Redesigning a minibinder for nucleoside 2-deoxyribosyltransferase

The target was nucleoside 2-deoxyribosyltransferase, with this sequence: MKKIYISGKITNNANYKADFEAAELALKIAGFQPVNPAEEHLPDGATWADYMRHDIKLLCDCDAIYMLNGWRESAGAKIEHKLARDLGIEIIYEIKKPVYNTEYRHAQYMKNREEINRKARARYRAKCGIKAIKEAE

The starting design was this minibinder: MAKKAREEAIEELRELGMSDEEIEKKIKVVENAVEGYSDEELEQALNIIDTVLPDEELEILINLMRALRKQ

Predicted structure:
Amino acid sequence: MKKIYISGKITNNANYKADFEAAELALKIAGFQPVNPAEEHLPDGATWADYMRHDIKLLCDCDAIYMLNGWRESAGAKIEHKLARDLGIEIIYEIKKPVYNTEYRHAQYMKNREEINRKARARYRAKCGIKAIKEAE
Amino acid sequence: MAKKAREEAIEELRELGMSDEEIEKKIKVVENAVEGYSDEELEQALNIIDTVLPDEELEILINLMRALRKQ
């Protein structure tokens, strides 16, 4: 199971817990093992550097990093991004979409369900390693 | 109605070539998510799932989530 570290802006982001939890939930549903550093608790008195060192250990044990929108405004996330790039850890970016239209996608899916399912069976077997998708980029 | 939607999702995932073990785990995660999160939280997660999951699997999960939510 692929481990994916969640990286993003925590300071000056009132909704950071919700953003990290949404990513964690999404990655679980997708079949990955999320690592959510926003839920880590260090002893009282821990400094920013203490948290960064802890989080870097978590990242190094992961197969990929998922960059939340706004990560460029976070000193910690920028450090994690550079480390992932330098170590060859896969980097996945949150795609910001203005509108997600599930009703439209549902209607298109139902229109050609059997043909879609037949093609998806072939694609699913080819995608048994996320690695193949990464290499096609 | 929820039981019918669950059975349909299982059948569709099996047709994609997913093992029964993987299907069981995925269905359980989805059911727990619908029970434990608001519509707004689920929509945010769906936007993220779209970046990492094939379209065909995503549509199956969306259909299941919608059916479970209407209870």

Every structure here was computed rather than measured, so read each effect on binding as a prediction.

The first trial was V52Y, and predicted binding to the target got far worse. V52, in the binder's third helix, had rested against Y66 on a strand of the target. With tyrosine there, the binder could not be placed reliably, perhaps because a space suited to valine had no room for a ring. The starting design remained the running best.

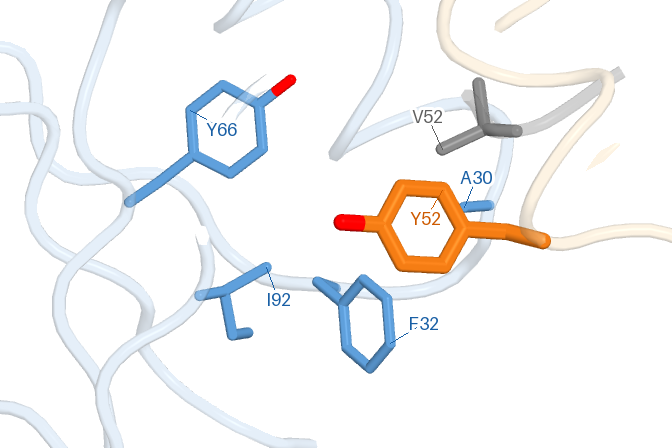
V52Y beside target A30, F32, Y66 and I92, with the old side chain in gray, the new one in orange and target residues in blue. Dashes in these pictures mark polar contacts in a single prediction; the discussion ignores those that don't recur across predictions.

With L16R+Y37D+T51S+E56N installed, the design was predicted to be a far inferior binder, and the edits were dropped. Binder L16 had touched target A120, and binder Y37 had leaned on target L25. The binder's T51 had hydrogen bonded to target Y66, while its E56 formed a salt bridge with target R123. No dependable pose emerged afterward. Putting charges at nonpolar contacts and removing a paired charge could both have hurt, but the effects could not be separated.

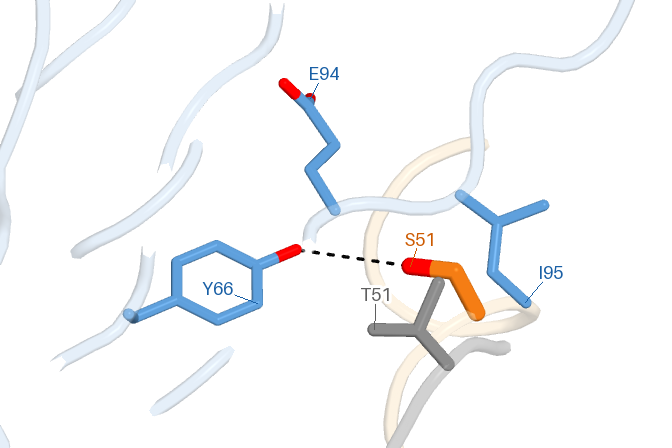
The T51S edit with target Y66, E94 and I95.

L53Q in the binder: likely a poorer binder than the running best, and not kept. L53 sat in the loop between the third and fourth helices, against target A30. An alanine methyl group offers a polar amide nothing to bond with, which may be why the glutamine variant's position was uncertain.

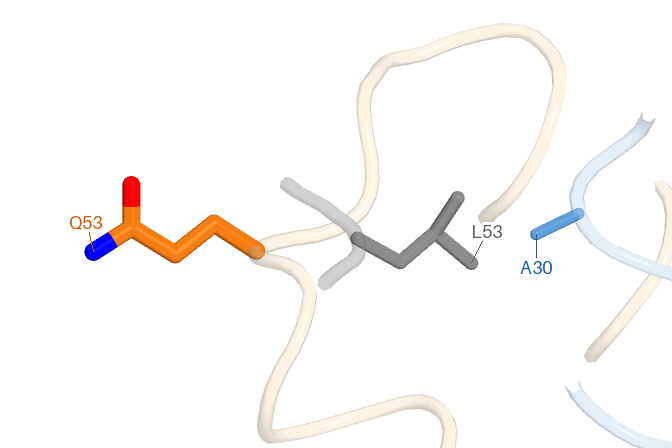
L53Q next to target A30.

The modelled interface after R66A was far more stable. The arginine, in the binder's fourth helix, had lain against target T102, whereas alanine made no lasting contact. The binder shifted, and its Y37 picked up a contact with target E21. Removing a long, charged side chain may have allowed a better seating, though the contacts alone did not explain so large a gain. R66A was carried forward in the new running best.

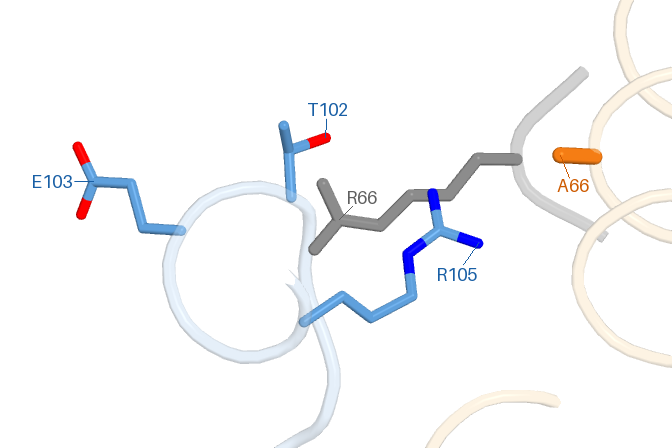
R66A with target T102, E103 and R105.

With E43D, the binder's predicted hold on the target loosened, so glutamate stayed. E43, in the third helix, had rested on target Y100, and the shorter aspartate hydrogen bonded to target T102 instead. As the pose moved, binder E12, I48 and I62 gained contacts with target Y109, E94 and Y100, respectively. These changes gave no clear reason for the decline.

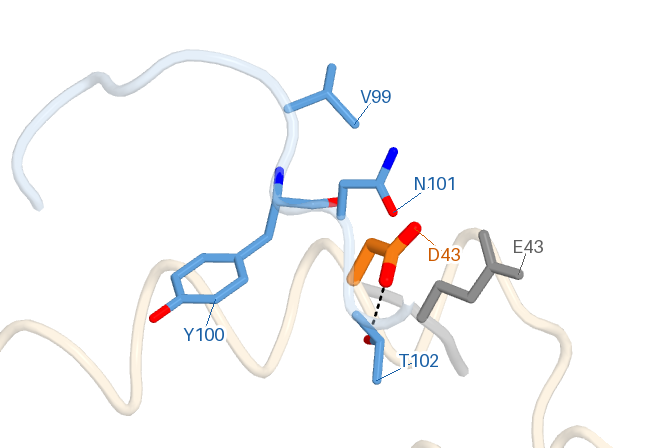
E43D alongside target V99, Y100, N101 and T102.

With K26T+Y37K+N47M+I62H in place, the binder was predicted to underperform the running best by a wide margin. K26, in its second helix, had hydrogen bonded to the backbone of target I29 and A30, a reach threonine probably lacked. Binder Y37 had covered target E21 and L25, while binder N47 and I62 met target Y100 and R105, respectively. The variant had no trustworthy pose and was set aside, with no single edit identifiable as the cause.

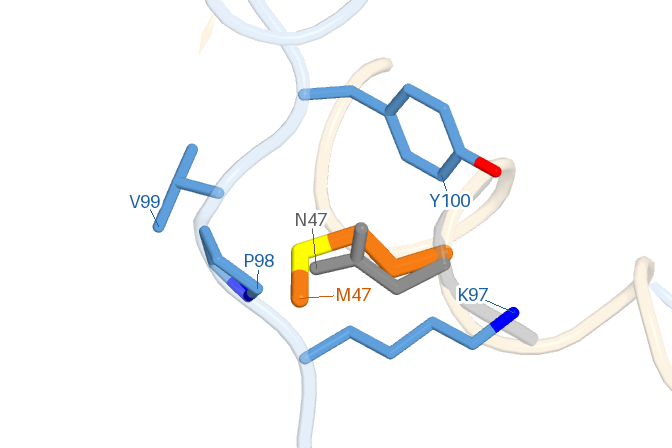
N47M near target K97, P98, V99 and Y100, with the variant laid onto the earlier design's pose.

When it came to T51N, computed binding got much worse, and threonine was retained. In the binder's third helix, T51 had hydrogen bonded to target Y66 while touching target I95. Asparagine kept the I95 contact but bonded to the backbone of target Y93. The binder moved, parting its Y37 from target E21 and its V52 from target F32. A hydrogen bond to a different partner was apparently no substitute for the original.

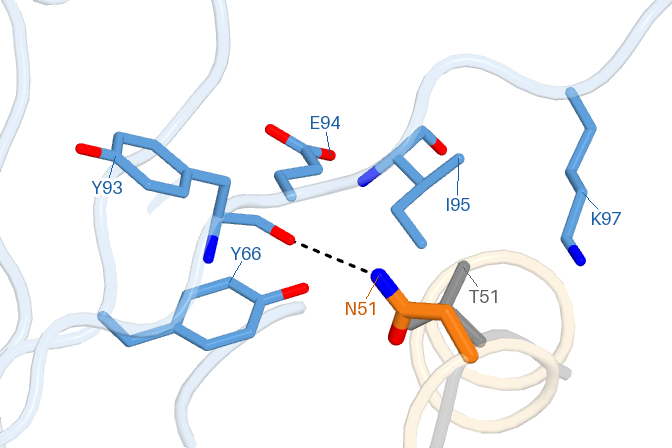
T51N with target Y66, Y93, E94, I95 and K97, the old binder laid onto the new pose.

With L53W installed, the design was expected to be a much weaker binder. Where the loop leucine had touched target A30, tryptophan spread across target L27, A30, F32 and Y66. The pose changed, bringing binder E12 to target R113 and binder L16 to target A120 and R121. However, the hydrogen bonds from binder K26 to the target I29 backbone and from binder T51 to target Y66 disappeared, as did the contact of binder Y37 with target E21. The bulky ring seemed to gain contacts by displacing more useful ones, and leucine stayed.

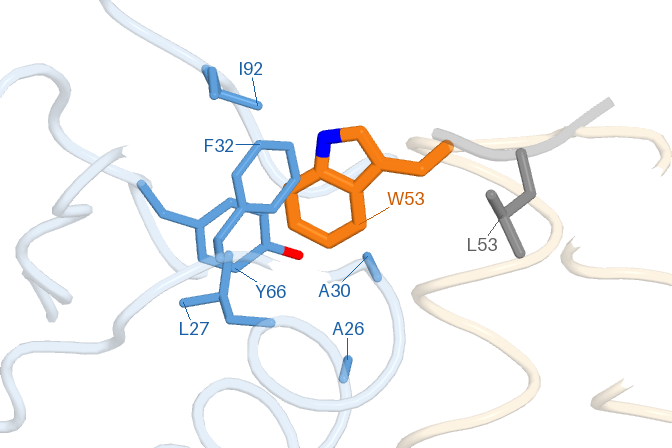
L53W among target A26, L27, A30, F32, Y66 and I92, the old binder laid onto the new pose.

A33S+A45Y+L46F+A66P in the binder: likely a far poorer binder than the running best, and discarded. Binder A33 and A45 had both sat against target L25, with A45 also meeting target A26, and binder L46 had touched target Y100. The variant found no convincing placement. Tyrosine might have crowded the target helix, or proline might have distorted the binder's fourth helix, but this trial could not tell.

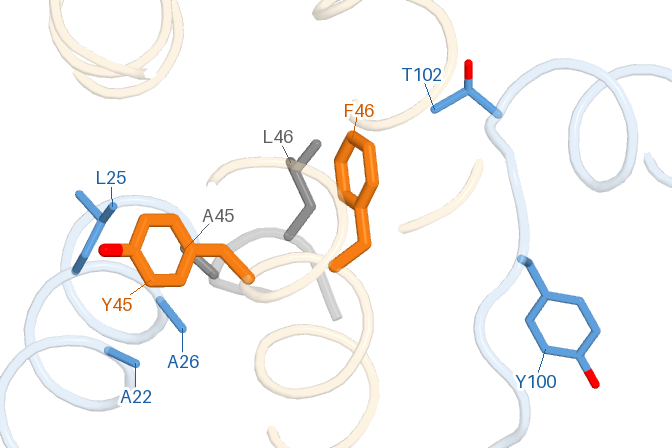
A45Y and L46F with target A22, L25, A26, Y100 and T102.

The interface after L61Y was predicted to be much less stable, and the edit was rejected. L61, in the binder's fourth helix, had only grazed target I29, yet tyrosine left the pose unresolved. The leucine may have helped hold the binder's own helices together, in a space unsuited to a larger ring with a polar tip.

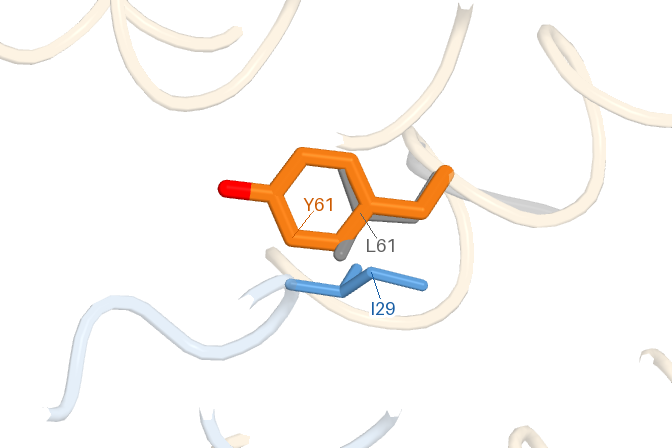
L61Y near target I29, with the variant laid onto the earlier design's pose.

With A45L+I48V+I49W+L53Y, the modelled hold on the target loosened sharply, and none of the edits was kept. Together, these binder positions had covered a nonpolar stretch of target helix comprising A22, A23, L25, A26, I29 and A30, with binder I48 also reaching target Y66. The replacements were largely hydrophobic too, but no reliable complex resulted. This suggested that shape mattered as well as greasiness, although no edit could be blamed individually.

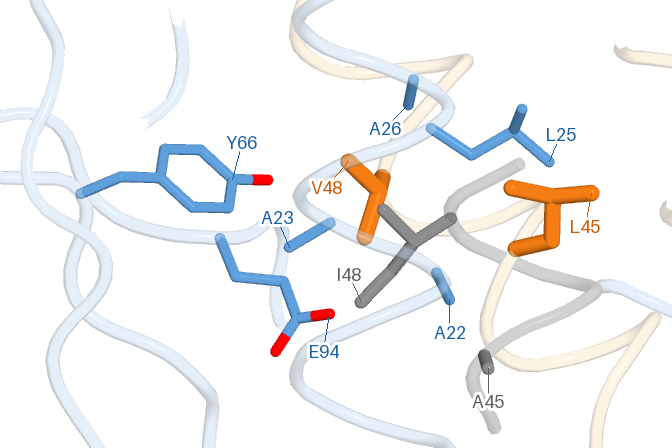
I48V and A45L with target A22, A23, L25, A26, Y66 and E94.

With L42N in place, the binder fell far short of the running best in predicted binding, so leucine remained. L42, in the third helix, had made only glancing contact with target L25, too little to explain why the variant lacked a settled pose. Asparagine is polar and a poor helix former, so the damage may have been to the binder's own fold.

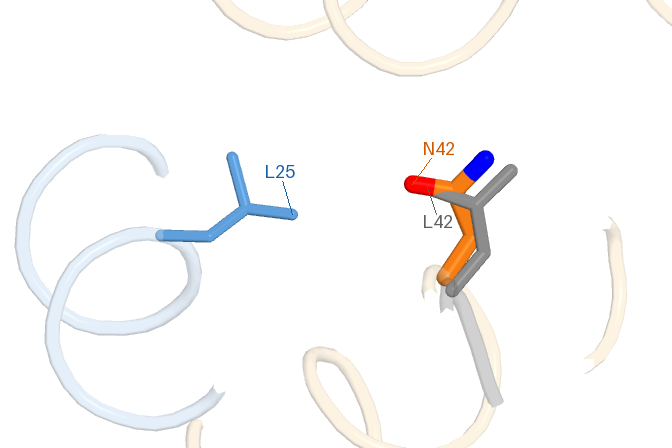
L42N near target L25, with the variant laid onto the earlier design's pose.

As for T51V, predicted binding got far worse, and threonine again stayed. Valine has nearly the same shape as threonine but carries a methyl in place of the hydroxyl. It preserved the contact with target I95 and lost the hydrogen bond to target Y66, while the binder shifted and its Y37 left target E21. Together with T51N, this pointed to that particular hydrogen bond as the thing position 51 needed to supply.

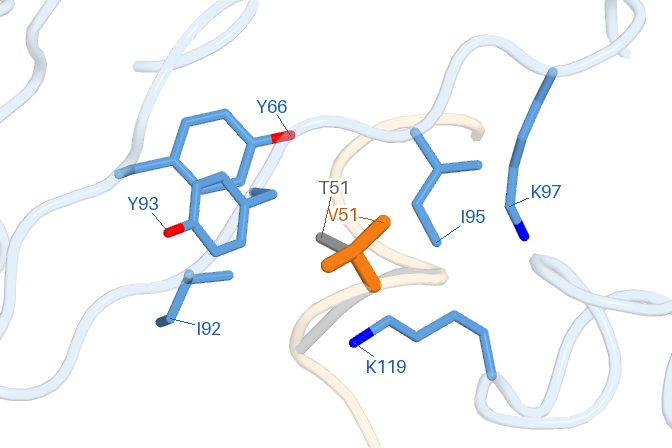
T51V with target Y66, I92, Y93 and I95, the old binder laid onto the new pose.

With V29W+A33D+L46N+D50F installed, the design was computed to be a far inferior binder and went no further. In its second helix, V29 had met target K28 and I29, and A33 had met target L25. In its third, L46 had touched target Y100, and D50 had formed a salt bridge with target K97. The new pose was too uncertain to read. Phenylalanine could not keep that salt bridge, and aspartate would suit a leucine neighbor poorly, but any of the edits might have contributed.

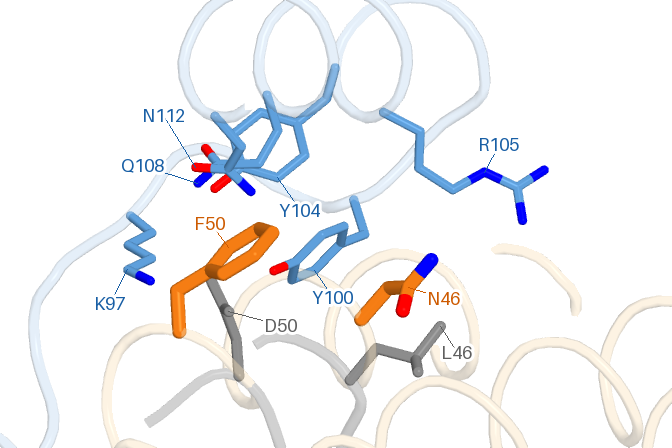
D50F and L46N near target K97, Y100, Y104 and R105, with the variant laid onto the earlier design's pose.

A66P alone in the binder: likely much poorer at binding than the running best, which kept its alanine. A66 had no persistent target contact to lose, yet proline left the binder without a clear placement. Proline lacks the backbone hydrogen that a helix uses for bonding, so it plausibly disturbed the fourth helix. This edit could have been enough to sink the earlier combination containing it, though that did not clear its companions.

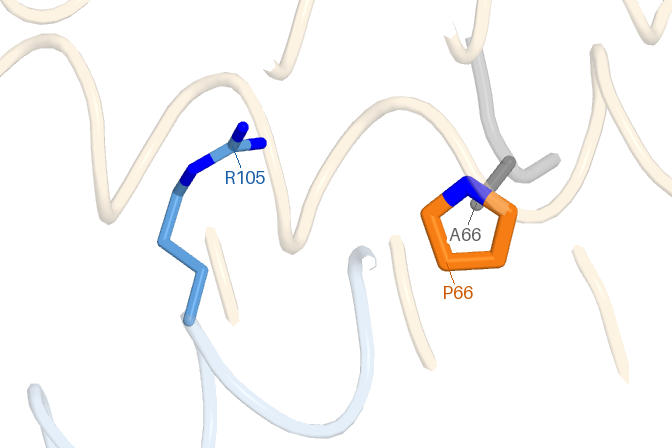
A66P beside target R105.

The modelled interface after R6K+E22Q+A45I+L61I was more stable, and this became the running best. Binder positions 6 and 22 had no regular contact with the target before or after. Binder I45 kept alanine's contacts with target L25 and A26 and extended to target A22. Binder I61 settled against target I29, which leucine had merely brushed, and the shifted pose brought binder V30 there too. Fuller coverage of this nonpolar helix face was a reasonable explanation, but none of these edits was tested alone.

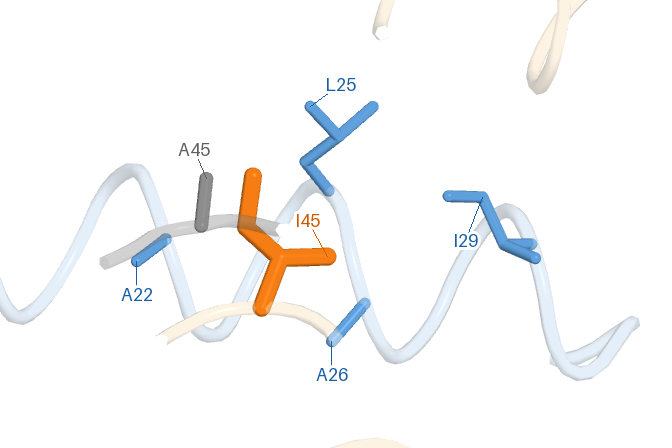
A45I with target A22, L25, A26 and I29.

With V29L, the binder's predicted hold tightened, and the edit joined the running best. Leucine, in the second helix, met the same target residues as valine, K28 and I29. The pose adjusted, and binder A33 and Y37 stopped nestling against target L25 and E21, respectively. The contacts did not account for the gain, although leucine's longer reach and greater preference for helices might have helped.

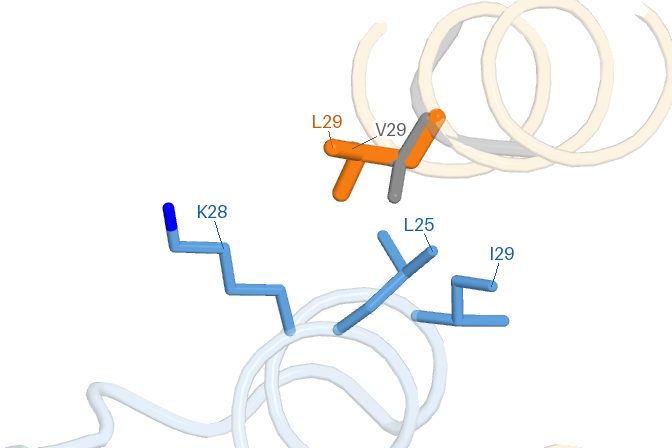
V29L with target L25, K28 and I29, the old binder laid onto the new pose.

With E43D in place on this newer design, the binder roughly matched the running best in predicted binding, and the edit was not adopted. By now binder E43 lay against target R121 and Y124 and formed salt bridges with target R121 and R125. Aspartate, in an altered pose, only skimmed target P98 through N101 and R105. New salt bridges from binder D50 to target K97 and from binder K70 to target E103 may have compensated. The same edit had hurt earlier, so its effect appeared to depend on the surrounding design.

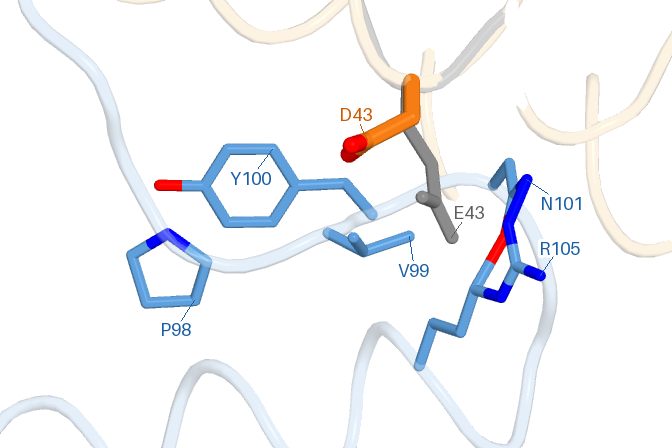
E43D with target P98, V99, Y100, N101 and R105, the old binder laid onto the new pose.

When it came to K26A+Q44A+I62V+N63M, computed binding got far worse, and the edits were dropped. The alanines removed the hydrogen bonds from binder K26 to the target I29 backbone and from binder Q44 to target D19, and binder I48 lost touch with target A22. The fourth helix also changed partners: position 62 went from target R123 and K127 to R105, and position 63 from the edge of target K127 to Y109. Losing polar anchors at both ends of the target's D19 to A30 helix was a plausible cause, though it was not isolated.

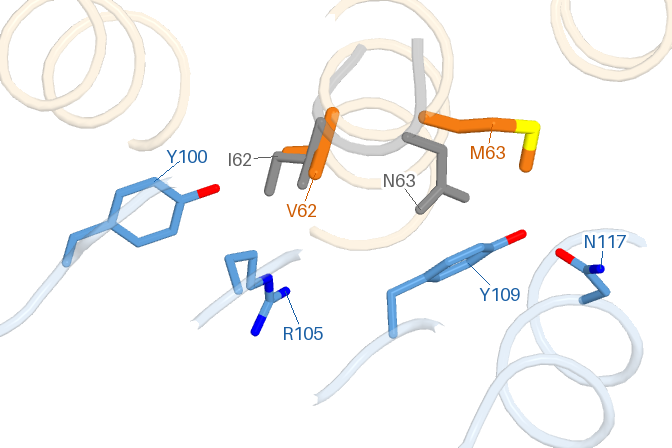
I62V and N63M with target Y100, R105, Y109 and N117, the old binder laid onto the new pose.

The best design overall carried R6K+E22Q+V29L+A45I+L61I+R66A. It was predicted to bind far better than the start, with a confidently modelled interface, and had this sequence: MAKKAKEEAIEELRELGMSDEQIEKKIKLVENAVEGYSDEELEQILNIIDTVLPDEELEIIINLMAALRKQ

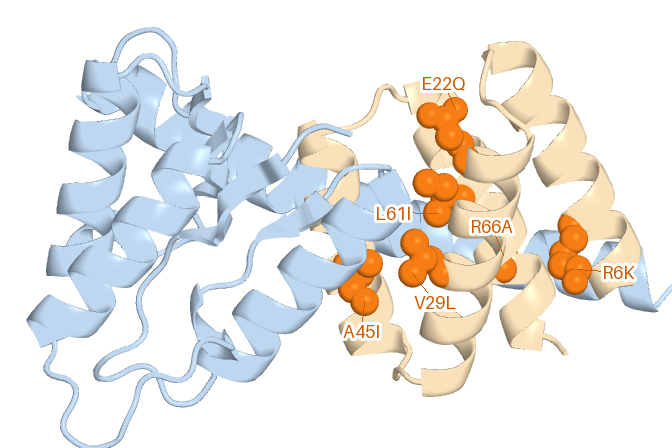
The whole final complex, with the target in pale blue, the binder in pale orange and the side chains that differ from the start as orange spheres.

Against this target, the predictions favored medium-sized aliphatic side chains over the helix face running from target A22 to A30. Binder L29, I45, I48, I49, L53 and I61 supplied that cover, while a compact V52 fitted against target L27, F32, Y66 and I92. Around this patch they favored well-placed polar groups. The best supported was binder T51, hydrogen bonded to target Y66. Binder K26, Y37 and Q44 bonded to the target's I29 backbone, E21 and D19, respectively, but were only ever edited in combinations.

The favored pose also engaged a second target helix. Binder D39, L42, L46 and M65 gathered around target Y124, and binder I62 and A66 met target K127. Acidic side chains suited the positive charges there, with binder E43 pairing with target R121 and R125 and binder E59 with target K127. At binder position 66, alanine was preferred to arginine or proline.

The predictions argued against aromatic bulk at binder positions 52, 53 and 61, against polar amides in place of L42 or L53, and against giving up the T51 hydrogen bond. They favored a close nonpolar fit that preserved the hydrogen bonds around it.